Scientist: The target is a response regulatory domain-containing protein from Bacteria candidate phyla: MRIQRILIVDDSLVIRDVLREFLRGRYEIDTAANASQALAAFARRSPDLILLDIRMPGVDGLSLLRSFRDTGMQVPIFVMTGYASLEVARDALDSGATAYLPKPFDLRHLDRLIADALGTAEVQPTA
The starting binder is an antibody Fv, with its heavy chain (HC) and light chain (LC) each numbered sequentially: VH: QVQLQQSGAELVRPGTSVKISCKASGYTFTIGLFGWVKQRPGHGLEWIGDIVTGFNVINYNEKFKGKATLTADTSSSTAYMQLSSLTSEDSAVYFCATLKDDLEYWGQGTTLTVSS VL: DIQMTQSSSSFSVSLGDRTTITCKASEDIEGFLAWFQQKPGNAPRLLISGASNLQTGVPSRFSGSGSGKDYTLSITSLQTEDVATYYCQQSFDFHLTFGGGTKLEIK

Structure prediction before any mutation:
């Protein structure tokens, strides 16, 4: 079984580092700080899932999300934001997001969502 | 069958410009990475930059900003690199290449000679 | 930029012998390492991606290993067609960088 690849798109170095450290070892992690890097990373190594911050300098993440989907790609895309609202959540899902994750988010919850989306979840028995 | 065909060798004077082409055949030119690599004797391989086709997104090695200009024409499946203000340091073989997942296709190389 | 160092510029090796070529990155590149073979007059050929993933059509006598900053290309039972220059390349950073190359020659 091939190790699955996650692309993290977020302009915050701290967020990219936290997510990479949490997820590495289980997944191969690519990161991008902006839309140009995200598109180049996607072209270089097709991800199995994308974590996308919708608020980045120069371009909003909803525009990037639409760009990915306009190519016909079906990779799961989880949208992350510190600017949570029902309008933002609806716009993200209407633009093709697989899930919407307001910041701050629980890393264990994120891990379960990723596993479910990739079909690799291992059920842990609860006592 | 994927092939990348580059334009032929160039002999040019210092201070001029040259445009090298790289035509893809047997390859879907929708979204992909077209990269350019310089090779001088004794200097190995040097990445110049790349262009993401379909989005016209360009990433340059800082060393080549102002020297190289990358473009692409999706309708003809052709990538281009223009080199400007040529000097003897620009004499090299230039390769184009595609990189997507584990697939890689290289052009045959274009030899550029800048003669004073 | 991430510097890629191949400490040996050339090797002379006997046919049938095992040889290794090493590559060191200036920072942890997390296995985002490729190996290329180039023969004179030709474009480079991708041999190994992801540090250890052998490409289709590459003989099984080639293998890659390593992690962090330190990577190795191994060739077992060296053949005459293996005479070439070998380059490592990192793709962890968006600015791709290559090692200086290691030329492999037959004694």
């Amino acid at each position: 079984m091939r190790i699955q690849r996650i692309l993290i798109v977020d302009d915050s170095l701290v967020i990219r580092d936290v997510l990479r450290e949490f997820l590495r070892g289980r997944y191969e992690i690519d990161t991008a700080a902006n839309a140009s890097q995200a598109l180049a990373a996607f072209a270089r190594r097709s991800p199995d899932l994308i974590l996308l911050d919708i608020r980045m300098p120069g371009v909003d993440g909803l525009s990037l999300l639409r760009s990915f989907r306009d190519t016909g790609m079906q990779v799961p895309i989880f949208v992350m934001t510190g600017y949570a609202s029902l309008e933002v959540a609806r716009d993200a899902l209407d633009s093709g997001a697989t899930a919407y994750l307001p910041k701050p988010f629980d890393l264990r919850h994120l891990d379960r969502l990723i596993a479910d989306a990739l079909g690799t979840a291992e059920v842990q028995p609860t006592a | 069958q994927v092939q990348l065909q580059q334009s032929g060798a160039e002999l040019v004077r210092p201070g001029t410009s040259v445009k090298i082409s790289c035509k893809a055949s047997g390859y879907t030119f929708t979204i992909g990475l077209f990269g350019w690599v310089k090779q001088r004797p004794g200097h190995g391989l040097e990445w110049i930059g790349d262009i993401v086709t379909g989005f016209n997104v360009i990433n340059y090695n800082e060393k080549f900003k102002g020297k190289a200009t990358l473009t692409a024409d999706t309708s003809s499946s052709t990538a281009y690199m223009q080199l400007s203000s040529l000097t003897s340091e620009d004499s090299a073989v230039y390769f184009c290449a595609t990189l997507k997942d584990d697939l890689e296709y290289w052009g045959q190389g274009t030899t550029l000679t800048v003669s004073s | 930029d991430i510097q890629m160092t191949q400490s040996s510029s050339s090797f002379s090796v006997s046919l049938g012998d095992r040889t290794t070529i090493t590559c060191k990155a200036s920072e942890d590149i997390e296995g985002f390492l490729a190996w290329f073979q180039q023969k004179p007059g030709n474009a480079p050929r991708l041999l190994i991606s992801g540090a250890s993933n052998l490409q289709t059509g590459v003989p099984s006598r080639f293998s890659g290993s390593g992690s962090g900053k330190d990577y190795t290309l191994s060739i077992t039972s060296l053949q005459t067609e293996d005479v070439a220059t070998y380059y490592c390349q990192q793709s962890f950073d968006f600015h791709l960088t290559f090692g200086g190359g290691t030329k492999l020659e037959i004694k």
Where does it sit?

Colleague: On a target surface that includes helical residues R20, S36, L39, A40, A43, R44 and T71, strand residues R5, E28, I29 and D30, and loop residues R24, R45 and S46. All structures and binding effects here are computed, not measured.

Scientist: How does S to Y at position 91 of LC compare with the parent sequence, our best so far?

Colleague: It falls short in predicted affinity. This CDR-L3 serine hydrogen-bonds to target R45 through both backbone and side chain. Tyrosine yields no reliable pose, perhaps because its ring lacks room.

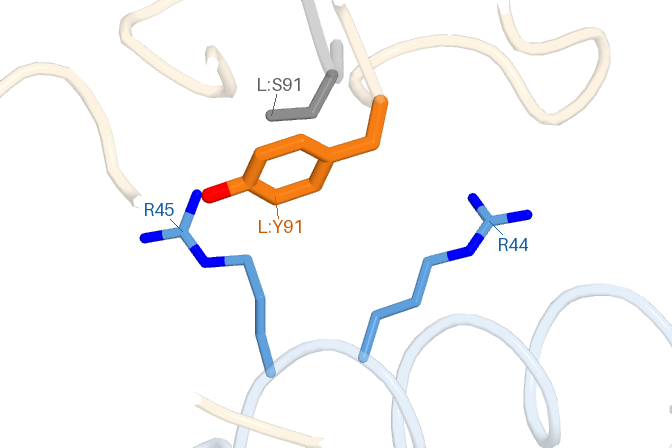
LC S to Y at position 91 near target R44 and R45, with the old side chain gray, the new one orange and target residues blue. In every panel, a dashed line is a polar contact in that particular model; the discussion ignores those that don't recur across predictions.

Scientist: Any binding penalty from D to S at position 101 of HC?

Colleague: Yes, a predicted penalty. This CDR-H3 aspartate hydrogen-bonds to the backbones of target R44 and S46. The serine design cannot be placed with confidence; losing an acid beside several arginines may be the cause.

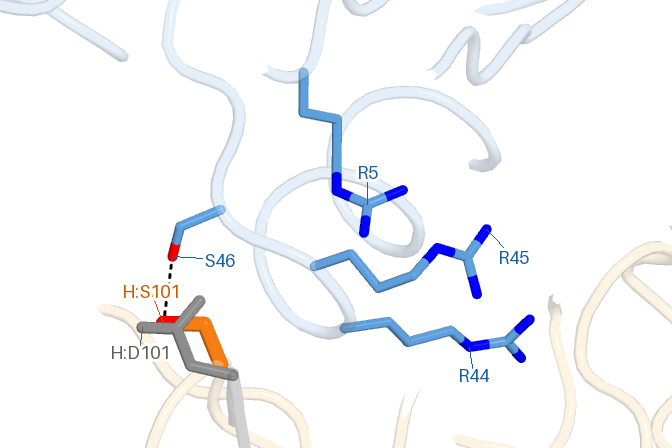
HC D to S at position 101, with target R5, R44, R45 and S46.

Scientist: Would N to K at position 59 of HC be preferred?

Colleague: No, the parent sequence is expected to bind better. The CDR-H2 asparagine only grazes target A40, and lysine leaves the pose uncertain. Added positive charge may suit this arginine-rich surface poorly.

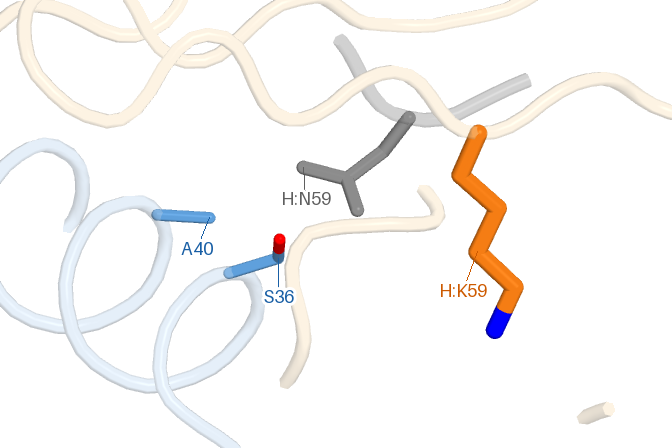
HC N to K at position 59, overlaid on the earlier pose, with target S36 and A40.

Scientist: Does L to R at position 33 of HC make a weaker or stronger partner?

Colleague: Weaker, the prediction suggests. This CDR-H1 leucine rests against target A43 and R44. Arginine gives no dependable pose, plausibly because it brings a like charge toward R44.

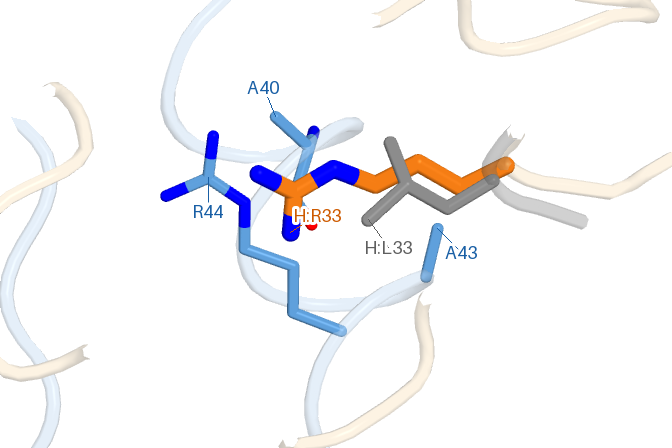
HC L to R at position 33, overlaid on the earlier pose, with target A40, A43 and R44.

Scientist: What is the impact of I to Y at position 31 of HC?

Colleague: Predicted binding strength increases greatly, and this becomes the parent sequence. Either CDR-H1 residue lies against target T71, but new contacts appear elsewhere: HC V57 meets target L39, HC K100 hydrogen-bonds to S46, and the LC S91 backbone bonds to R44. The broader ring may seat the whole antibody better.

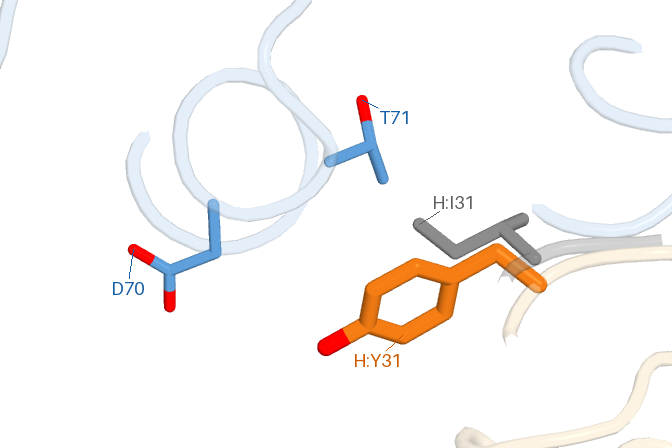
HC I to Y at position 31, with target D70 and T71.

Scientist: How does N to E at position 59 of HC compare?

Colleague: Its computed affinity closely matches that of the parent sequence, which stays. Neither residue holds a lasting target contact. Since lysine fared worse earlier, the position may tolerate negative charge more readily than positive.

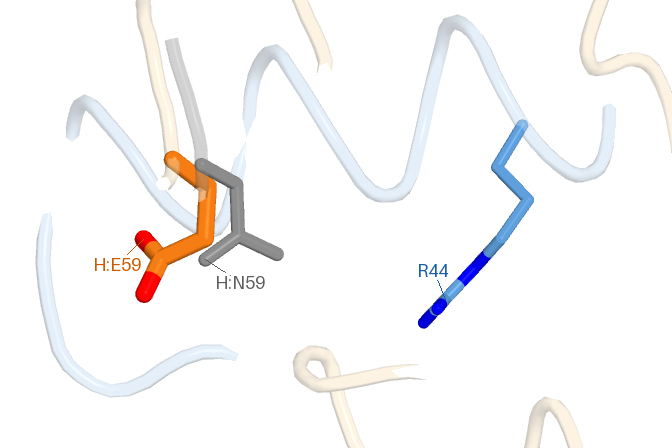
HC N to E at position 59, with target R44.

Scientist: Any penalty from L to T at position 99 of HC together with S to Y at position 91 of LC?

Colleague: Yes, a large one is predicted. HC L99, in CDR-H3, brushes target A43 and R44, while LC S91 hydrogen-bonds to R44 and R45. The new design has no trustworthy pose. The tyrosine was unfavorable alone, but threonine's share is unknown.

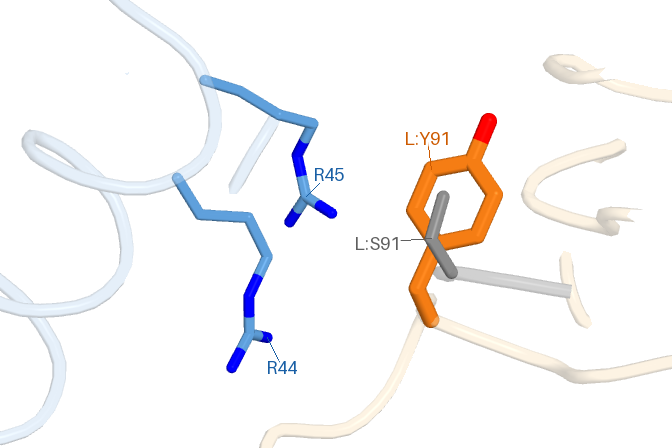
LC S to Y at position 91, with target R44 and R45.

Scientist: Would Y to I at position 31 with L to E at position 99, both in HC, be preferred?

Colleague: No, the parent sequence binds better in the model. Isoleucine still touches target T71, and glutamate turns a glancing contact into a salt bridge with R44. However, HC V52 leaves target A43, and the backbones of LC S91 and D93 lose their bonds to R44. Undoing the helpful tyrosine probably hurts, leaving glutamate's own effect unresolved.

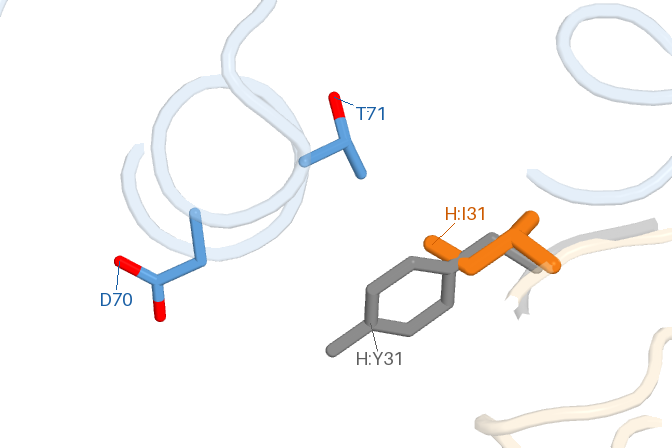
HC Y to I at position 31, with target D70 and T71.

Scientist: Is the design with F to R at position 32 of LC a weaker or stronger partner?

Colleague: Stronger, by prediction, so it becomes the parent sequence. The CDR-L1 phenylalanine lies against target E28 and R45. Arginine keeps the R45 contact, adds a salt bridge to D30 and hydrogen-bonds to the I29 backbone. Pairing with this acidic strand apparently outweighs the like charge of R45.

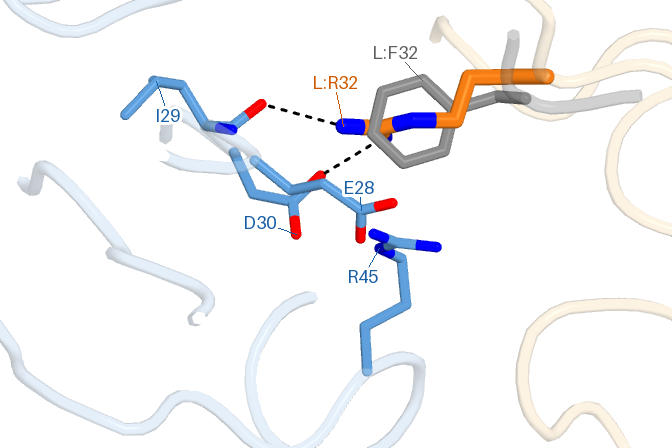
LC F to R at position 32, with target E28, I29, D30 and R45.

Scientist: What does D to T at position 101 of HC do?

Colleague: Predicted binding strength drops sharply. The aspartate now forms salt bridges with target R5 and R45. Threonine keeps the backbone bond to R44 and touches R45, but cannot pair charges, and LC D93 loses its bond to R44. Serine also fared worse, so a hydroxyl seems a poor replacement for the acid.

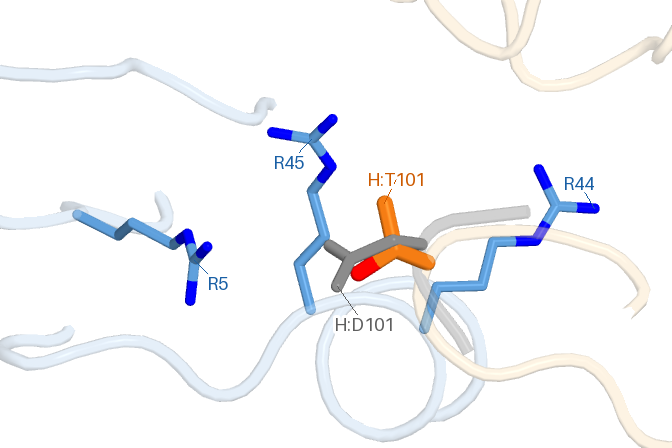
HC D to T at position 101, with target R5, R44 and R45.

Scientist: How does R to W at position 32 with L to W at position 96, both in LC, compare?

Colleague: It falls far short in modelled affinity. LC W32 lies against target D30 and R45 without arginine's salt bridge or its bond to I29. Position 96, in CDR-L3, only skims R44 either way. HC D101 also loses its salt bridge to R45. These polar losses are a likely cause, though neither substitution is isolated.

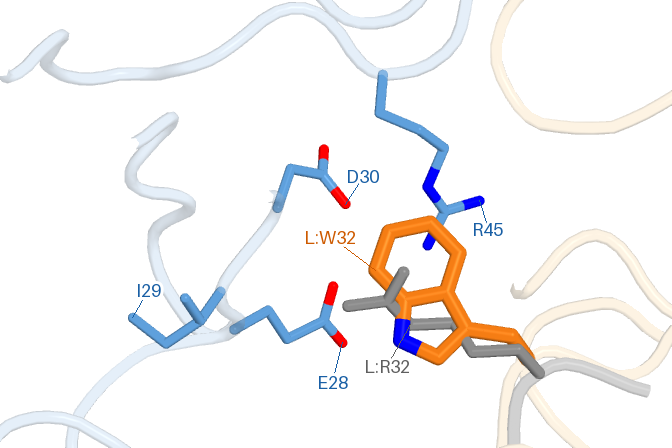
LC R to W at position 32, with target E28, I29, D30 and R45.

Scientist: Any penalty from V to A at position 57 of HC?

Colleague: None; it is a predicted bonus and carries forward. Alanine keeps valine's contacts with target S36 and L39. HC V52 gains L39, HC N59 hydrogen-bonds to the S36 backbone, and HC L33 shifts from A43 to A40, although LC D93 loses its bond to R44. The smaller side chain may let CDR-H2 settle closer to the helix.

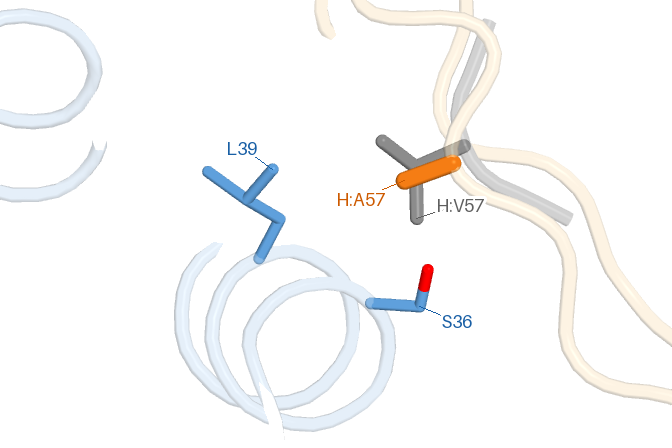
HC V to A at position 57, with target S36 and L39.

Scientist: Would E to D at position 30 of LC be preferred?

Colleague: No; neither is expected to bind better, so glutamate stays. It forms salt bridges from CDR-L1 to target R20 and R24, whereas the shorter aspartate scarcely reaches R24. Hydrogen bonds from HC D101 and LC S91 are lost too, while D101 gains packing with target R45. The contacts do not explain the even outcome.

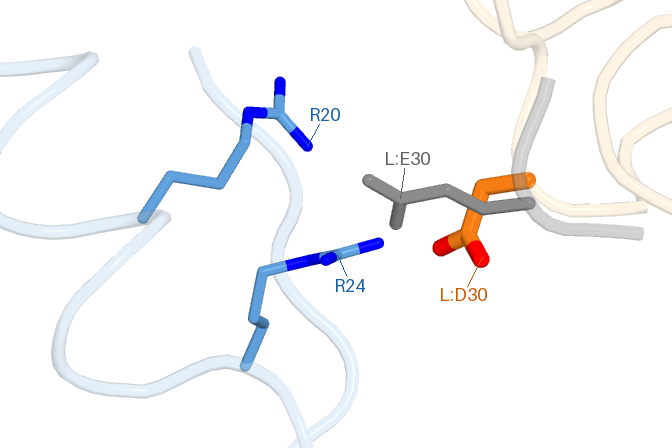
LC E to D at position 30, with target R20 and R24.

Scientist: Does I to V at position 58 of HC with F to H at position 92 of LC make a weaker or stronger partner?

Colleague: Stronger, the computation indicates, and both substitutions enter the parent sequence. HC position 58 only grazes target S36 either way, and histidine in CDR-L3 touches R20 more lightly than phenylalanine. HC N59 gains a hydrogen bond to the target Q37 backbone, while LC S91 loses one to R44 and LC F94 leaves A32. The contacts offer no clear reason, and neither substitution can take the credit alone.

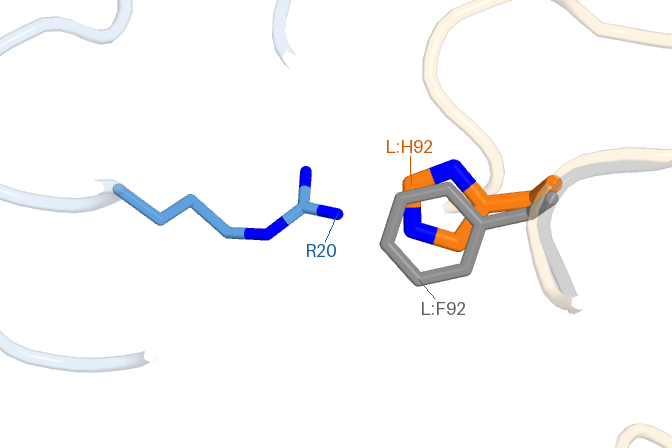
LC F to H at position 92, with target R20.

Scientist: What is the impact of L to M at position 33 of HC with F to M at position 94 of LC?

Colleague: Predicted binding strength decreases, so neither is kept. HC M33 adds target A43 to leucine's contacts with A40 and R44. LC M94, in CDR-L3, keeps A40 but trades Q37 for A41. HC K100 gains a bond to the A43 backbone, while HC V52 loses L39. Flexible methionines may fit this helix less firmly, but their effects cannot be separated.

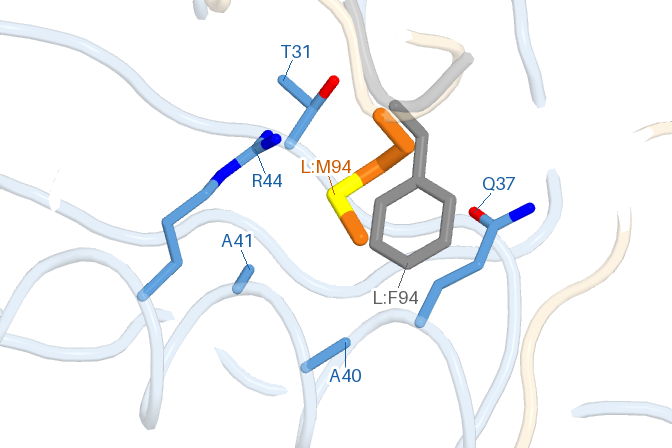
LC F to M at position 94, with target T31, Q37, A40, A41 and R44.

Scientist: Which design is best overall?

Colleague: The one with HC Y31, A57 and V58 and LC R32 and H92, predicted to bind far better than the start, with a confidently modelled interface: VH: QVQLQQSGAELVRPGTSVKISCKASGYTFTYGLFGWVKQRPGHGLEWIGDIVTGFNAVNYNEKFKGKATLTADTSSSTAYMQLSSLTSEDSAVYFCATLKDDLEYWGQGTTLTVSS VL: DIQMTQSSSSFSVSLGDRTTITCKASEDIEGRLAWFQQKPGNAPRLLISGASNLQTGVPSRFSGSGSGKDYTLSITSLQTEDVATYYCQQSHDFHLTFGGGTKLEIK

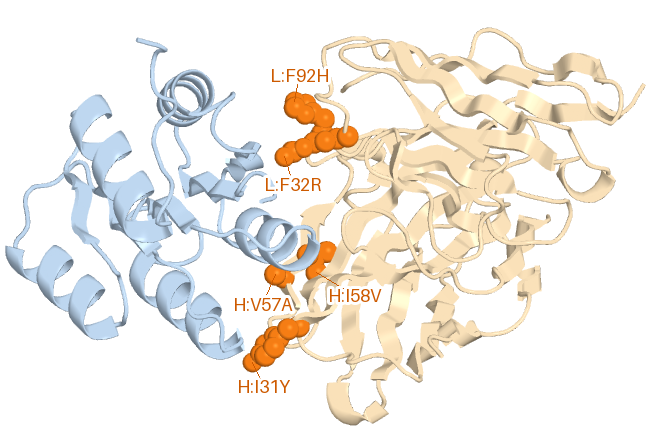
The final complex, with the target pale blue, the binder pale orange and side chains that differ from the start as orange spheres.

Scientist: What does this target want from a binder?

Colleague: The predictions favor charges matched to their local partners: an acid at HC 101 for target R5 and R45, and arginine at LC 32 for E28 and D30. LC E30 pairs with target R20 and R24, though aspartate does about as well.

Along the helices, they favor tyrosine at HC 31 against target T71 and a small alanine at HC 57 against S36 and L39. HC L33, V52 and F55 and LC F94 supply hydrophobic packing, while HC N59 and LC S91 provide hydrogen bonds.

They disfavor positive charge at HC 33 or 59, tyrosine at LC 91, and serine or threonine at HC 101. The paired tryptophans at LC 32 and 96, and the paired methionines at HC 33 and LC 94, are also predicted to weaken binding.